The starting design is a 65-residue minibinder that lays several strands and their connecting loops against L-threonylcarbamoyladenylate synthase from Bacteroidota. The target sequence may represent just one domain of the enzyme.

Target: MANHFDLEPIITCLKNGGTILFPTDTIWGIGCDATRIEAVEKVFEIKKRDRHKPFVLLVSSVDMLKEYVEQVHPRVETLLAFHQRPLTIIYPKAKNLAPNACAADGSVAIRIVTDPFCQQLIASFAKPLVATSANIAGTPAPAHFGEISSSIIVGVNYVVKHRQMDKNMDQPSVIARIQPNGELEFIR

Starting binder: RKYVLVVYEDGSFKLYDLETDEVLYESPSTNPTDEEIKDFIEEFFGVKPDVEILNGGVYKFEVEN

A model of the two together, with the target as the first chain:
């Protein structure tokens, strides 16, 4: 299969428990294998982030999402099928994920990516990725690759060479929480 | 003093002061090889430091005061 993205070095890095600096469907992020405690810890260390502030996780499909949360309400599946903006949903009960990739109450914020690069990367890696903004915690999130601090660039194991020259910001994701009756509460 | 040089996907590069995050040099697109990067560093600093080549076109090195 022809692949116009050079995924092999990225996937090798992820499989070795490494961290990556990569473009997402929203902004540039620091990522790792969301199922590996040690990899997620490296991301906390790079960001200097409070362990009480969970990350957003990226998956490539609804089928993949279902492997990592206990339940996806049918109403939520319908929304995910038709939603056109990036959408992050906070699911109340995670499974098969590193505990430090989830909130203390067992909930997890997950977005199904829609851009071709992240979809191909995550589908080929076949596990969810941590994604967090490419900045030291407490500093502004970078609008594009050129705003990313050199300390972040040096701190990750692999810097993805895709969209590094793109200065157009994508829209931020919508964030929603699932209520017990299966309805969504939109937070952002 | 620690520095990092990042080669972008278009073949341009930037040289950063790692402690201050200041950009010390920006190149046009030259698609440099590893050797050309090392030559640039030697020309810019007047010395030939040991360069750690990191994945994704990142070059880390130190120049003594």
């Amino acid at each position: 299969m022809a692949n116009h993205f050079d995924l092999e070095p990225i996937i090798t890095c992820l499989k070795n428990g490494g961290t990556i600096l990569f473009p997402t469907d929203t902004i540039w992020g620091i990522g790792c294998d969301a199922t590996r405690i040690e990899a997620v810890e490296k991301v906390f260390e790079i960001k200097k982030r409070d362990r009480h502030k969970p990350f957003v996780l990226l998956v490539s499909s609804v089928d993949m999402l279902k492997e990592y949360v206990e339940q996806v309400h049918p109403r939520v599946e319908t929304l995910l099928a038709f939603h056109q903006r990036p959408l992050t949903i906070i699911y109340p009960k995670a499974k098969n994920l590193a505990p430090n990739a989830c909130a203390a109450d067992g909930s997890v914020a997950i977005r199904i990516v829609t851009d071709p690069f992240c979809q191909q990367l995550i589908a080929s890696f076949a596990k969810p990725l941590v994604a967090t903004s490419a900045n030291i915690a407490g500093t502004p999130a970078p609008a594009h690759f050129g705003e990313i601090s050199s300390s972040i660039i040096v701190g990750v194991n692999y810097v993805v060479k895709h969209r590094q020259m793109d200065k157009n910001m994508d829209q931020p994701s919508v964030i929603a929480r699932i209520q017990p009756n299966g309805e969504l509460e939109f937070i952002r | 003093r620690k520095y990092v040089l990042v080669v972008y996907e278009d073949g341009s590069f930037k040289l950063y002061d790692l402690e201050t995050d200041e950009v010390l040099y920006e190149s046009p697109s030259t698609n440099p090889t590893d050797e050309e990067i090392k030559d640039f560093i030697e020309e810019f600093f007047g010395v030939k430091p040991d360069v750690e080549i990191l994945n994704g076109g990142v070059y880390k090195f130190e120049v003594e005061n």

On the binder's first strand, V4, V6 and Y8 rest against a largely nonpolar patch formed by target F145, I153, V154 and M165. The binder loop carrying E9 and D10 meets the target loop running from K161 to M165. Binder Y16, L18 and D21 gather around target S150, while binder N55, V58 and K60 reach target Y158, V159, I153 and V154.

All structures and outcomes described here come from computation, and none has been measured in an experiment. Mutations are always in the binder. Each design is built on and compared with the reference, meaning the best design so far, which is initially the starting sequence.

Design 1. What does E9L do to the starting design?

Prediction: It is predicted to be severely damaging. In the reference, loop residue E9 lies along target K161 to M165 and hydrogen-bonds to the backbone of R163, Q164 and M165. With leucine, no reliable binding pose emerges. A carboxylate can accept hydrogen bonds from backbone NH groups and a hydrocarbon side chain cannot, so the mutation probably removes an anchor. The reference is unchanged.

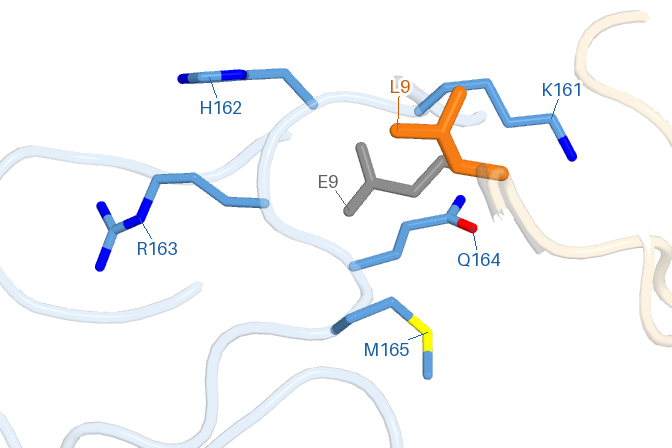
E9L beside target K161 to M165, with the old side chain in gray, the new one in orange and target residues in blue. Each close-up shows one of several predicted models, with close polar atoms joined by dashes; only those that persist from model to model count as bonds in the text.

Design 2. How does E9K fare at the same position?

Prediction: This design is predicted to bind worse, and it is set aside. Again the model cannot place the binder with confidence. Lysine is long and polar, but it donates hydrogen bonds where glutamate accepts them, and it brings positive charge near target K161 and R163. Taken with leucine, this suggests that the site needs an acceptor and that polarity alone is insufficient.

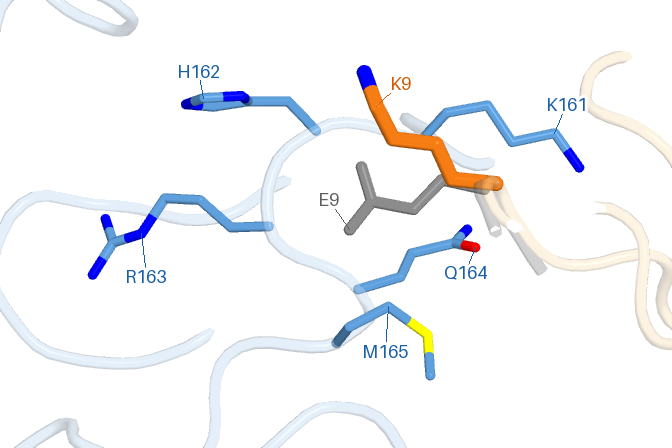
E9K next to the target loop from K161 to M165.

Design 3. What is the effect of Y8F, on the first strand?

Prediction: The mutation is predicted to be tolerated, with no clear gain, so Y8 stays for now. Phenylalanine sits against target F145 and M165 just as tyrosine does. The ring appears to supply the useful contact, with little contribution from the hydroxyl.

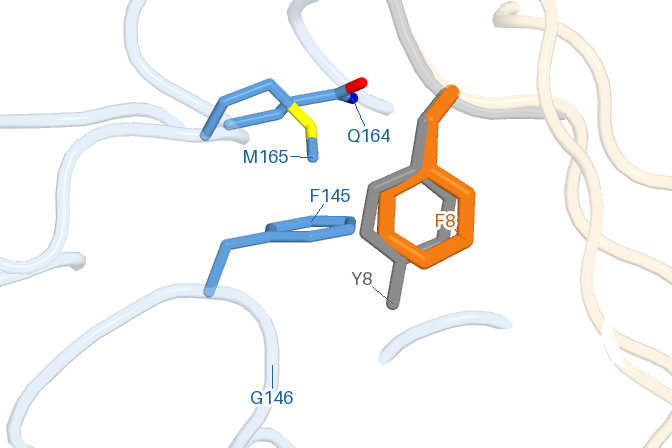
Y8F with target F145, G146, Q164 and M165.

Design 4. What follows from V7I, one residue earlier?

Prediction: Predicted binding is essentially unchanged, and the reference stands. Both valine and isoleucine only graze target K161 and Q164. Both also suit a strand, and the extra carbon seems to find nothing new to touch.

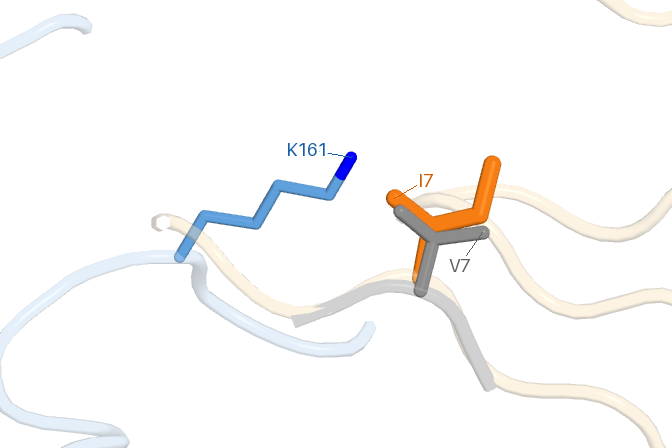
V7I near target K161.

Design 5. How does Y16R, on the second strand, compare?

Prediction: It is a better predicted binder. Tyrosine leans on target S150, whereas arginine hydrogen-bonds to the backbone of target I148. Elsewhere, binder L54 comes into contact with target V154. A long, flexible donor plausibly suits this spot because it can reach an exposed backbone carbonyl. Y16R is carried forward in the new reference.

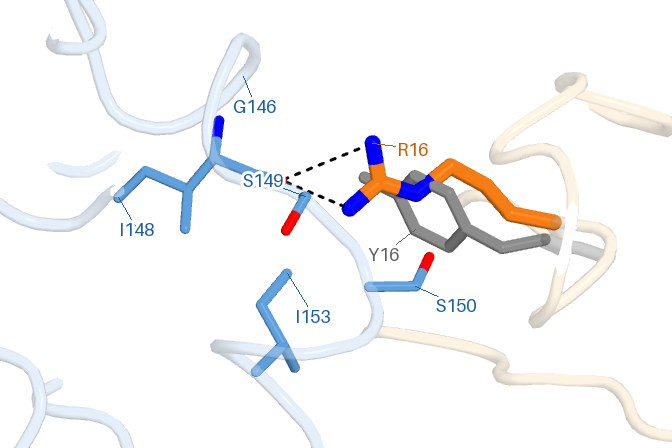
Y16R among target G146, I148, S149, S150 and I153.

Design 6. What does the loop mutation D21E do?

Prediction: The change is predicted to be neutral, and D21 is retained. Like aspartate, glutamate touches target S149 and hydrogen-bonds to the backbone and side chain of S150. It also packs against S150, but binder R16 loses its bond to target I148. These changes may offset each other, and either acid seems able to serve the serines.

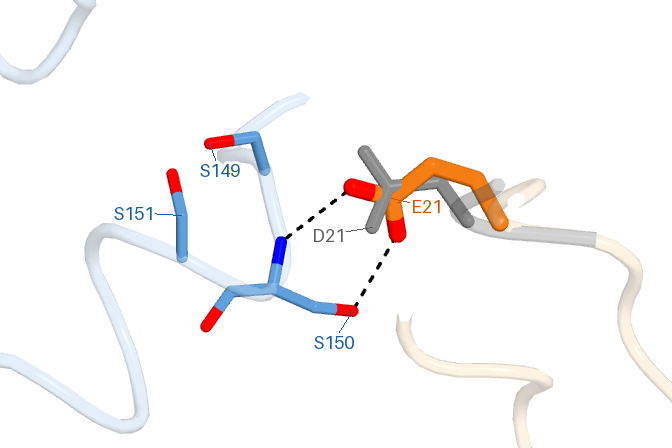
D21E beside target S149, S150 and S151.

Design 7. What happens with E9F/L18K/N55A?

Prediction: The result is a large predicted loss, and none of the mutations is kept. In the reference, E9 holds the target loop, L18 rests on target S150 and V154, and N55 lies against target Y158 while its backbone bonds to that of V159. The variant has no dependable pose to compare. Losing the glutamate could be enough, given designs 1 and 2, but the effects of the other two mutations cannot be separated from it.

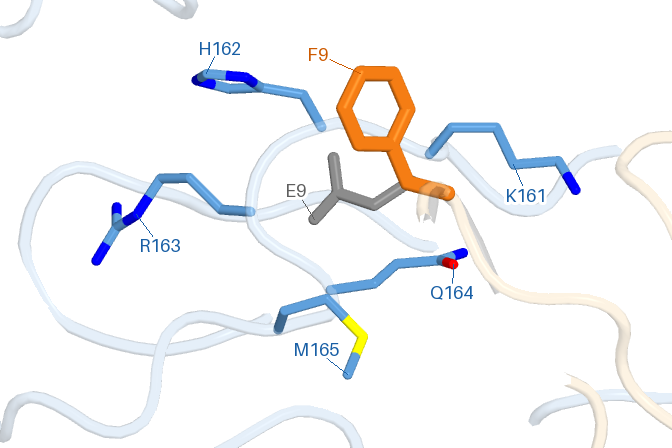
E9F with target K161, H162, R163, Q164 and M165.

Design 8. And what about E9K/L18A/G56A?

Prediction: This combination is predicted to bind far worse, leaving the reference as it is. Its placement on the target is again uncertain. Besides replacing E9, it shortens the leucine that covers target S150 and V154, and adds a methyl group at a loop glycine that skims target Y158, V159 and K161. E9K is damaging alone and is a likely contributor, while L18A and G56A have no separate test.

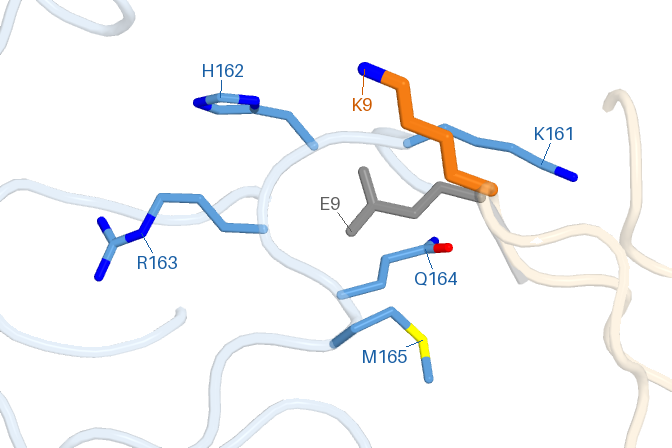
E9K near target K161 to M165, with the variant laid onto the earlier design's pose.

Design 9. What comes of K14R, on the second strand?

Prediction: The mutation is predicted to be advantageous. Lysine has no consistent contact with the target, and arginine only brushes target M165, while binder L18 loses its contact with target S150. These small shifts do not explain the gain. K14R joins Y16R in the reference.

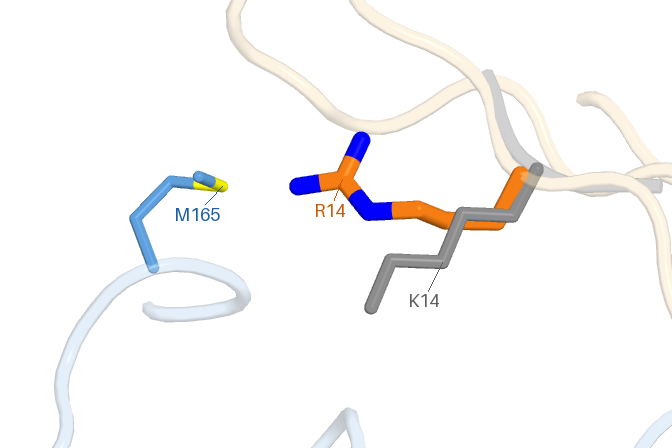
K14R near target M165.

Design 10. How does R14K/R16F/D17E fare?

Prediction: It is a much poorer predicted binder and is dropped. In the reference, R16 hydrogen-bonds to the backbone of target G146 and I148. Phenylalanine can make neither bond and merely grazes target S150. Position 14 loses its light touch on target M165, and position 17 stays at the fringe of S150 with either acid. Binder V4 and L18 gain contact with S150, evidently without compensating. Removing both arginines is the likeliest cause, since each was a predicted gain when introduced.

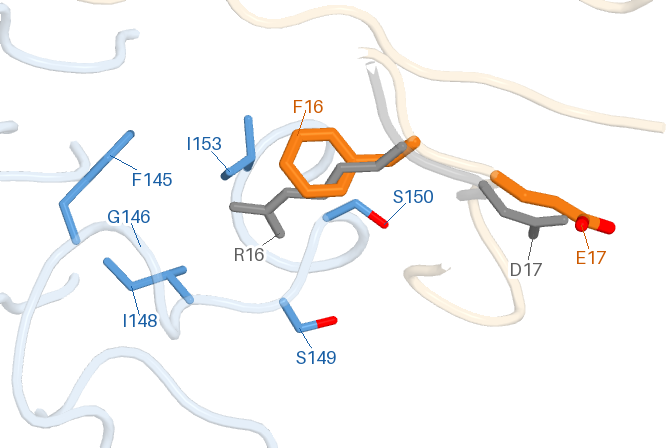
R16F and D17E with target F145, G146, I148, S149, S150 and I153.

Design 11. What is the outcome of R16Q/L18K/D21E?

Prediction: Binding is predicted to be worse, so the reference holds. Glutamine, shorter than arginine and uncharged, loses the bonds to target G146 and I148 and makes only faint contact with S150. Lysine at 18 gives up leucine's packing on target V154, and E21 preserves the hydrogen bonds to S149 and S150. Binder R14 picks up the G146 backbone, and V4 meets S150. Because D21E is tolerated alone, suspicion falls on R16Q, L18K or both.

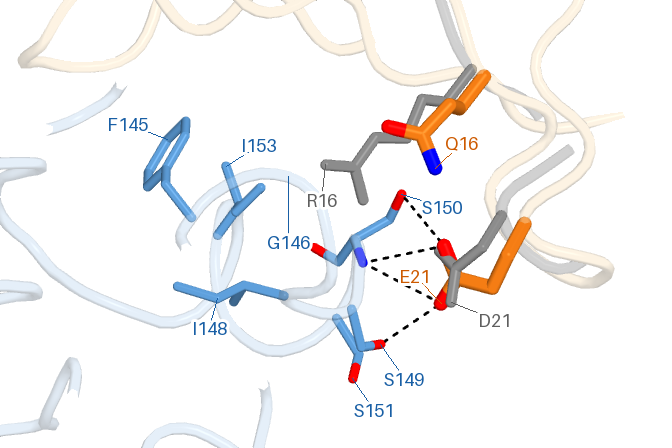
D21E and R16Q near target G146, I148, S149 and S150.

Design 12. What does Y8F/N55M/V58I do?

Prediction: Together these give a predicted gain, and all three enter the reference. F8 keeps the contacts with target F145 and M165. M55 still lies against target Y158, though without asparagine's hydrogen bond to the N157 backbone. On the fifth strand, I58 meets target I153 and V159 as valine does. Binder V4 gains contact with target S150, and R14 takes over the G146 bond from R16. Y8F is neutral alone, so fuller nonpolar packing at 55 or 58 is a reasonable explanation, but neither mutation is isolated.

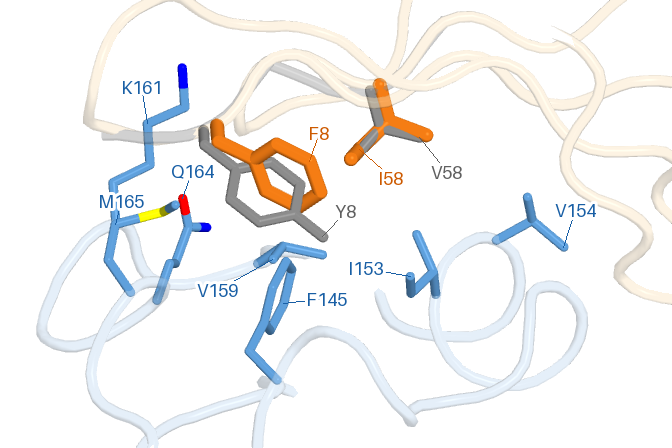
Y8F and V58I with target F145, I153, V154, V159 and M165.

Design 13. What is the effect of K2E, at the start of the first strand?

Prediction: The charge reversal is predicted to be tolerated, without benefit, and K2 remains. Neither side chain makes lasting contact with the target, which probably explains why the charge matters so little here.

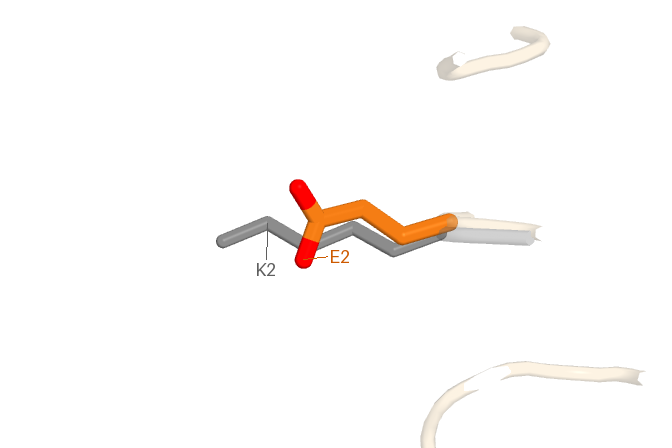
K2E, with no target residue close enough to be drawn.

Design 14. How does F8Y/R16Y/F44Y compare?

Prediction: The set is predicted to be strongly damaging and is not adopted. Position 8 contacts target F145 and M165 with either ring, and position 44, in the binder's helix, has no steady target contact with either. At 16, tyrosine rests on target S150 but gives up arginine's hydrogen bonds to that residue and the I148 backbone. Binder L18 regains S150, while V4 loses it and L54 loses target V154. R16Y reverses the gain of design 5 and is the leading suspect, although an effect of F44Y on the binder's own fold cannot be excluded.

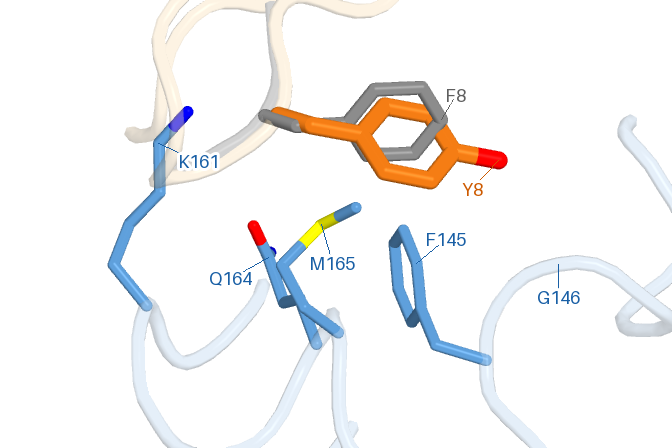
F8Y with target F145, G146, K161, Q164 and M165.

Design 15. What happens with D17N/G57D?

Prediction: This design is predicted to bind better and becomes the reference. Position 17 remains only lightly in touch with target S150. On the fifth strand, G57 barely reaches target K161, whereas aspartate packs against it and forms a salt bridge. That charge pair is the most plausible source of the gain, though D17N may contribute.

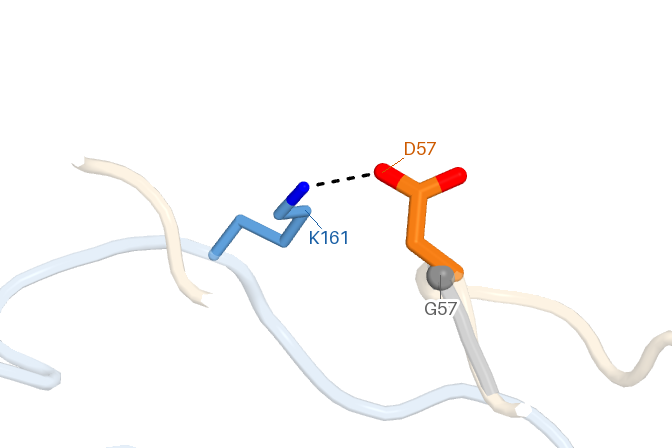
G57D beside target K161.

Design 15 is the best overall. It carries Y8F/K14R/Y16R/D17N/N55M/V58I/G57D, has a confidently modelled interface, and is predicted to bind far better than the starting design.

Final binder: RKYVLVVFEDGSFRLRNLETDEVLYESPSTNPTDEEIKDFIEEFFGVKPDVEILMGDIYKFEVEN

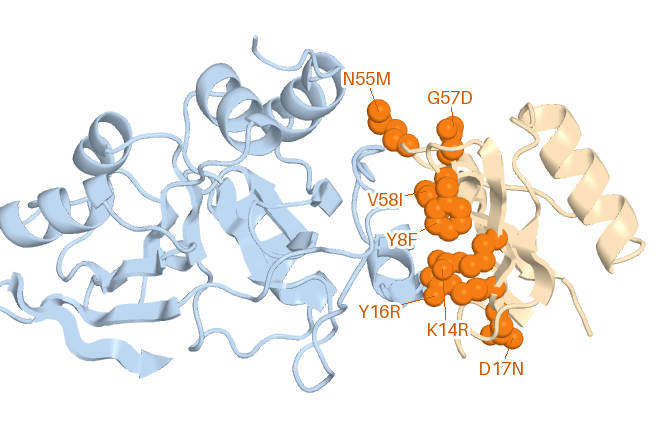
The whole final complex, with the target in pale blue, the binder in pale orange and the side chains that differ from the start as orange spheres.

For this target, the predictions favor a nonpolar center bordered by well-placed polar side chains. Binder V4, V6, L18, L54 and I58 cover target I153, V154 and their neighbors, and an aromatic ring at 8, either phenylalanine or tyrosine, meets target F145 and M165. Methionine at 55 lies against target Y158, though its support comes only from a combined change.

Around that center, the predictions favor glutamate at binder position 9 for the target backbone from R163 to M165, and arginines at 14 and 16 for the backbone at G146 and I148. They also suit either acid at 21 for target S149 and S150, and probably aspartate at 57 for target K161. The mutations tried at 2 and 7 offer little. Avoid nonpolar or positive replacements for E9, and avoid exchanging R16 for an aromatic residue or glutamine. Replacing L18 also calls for caution, although it is only ever tried alongside other suspect mutations.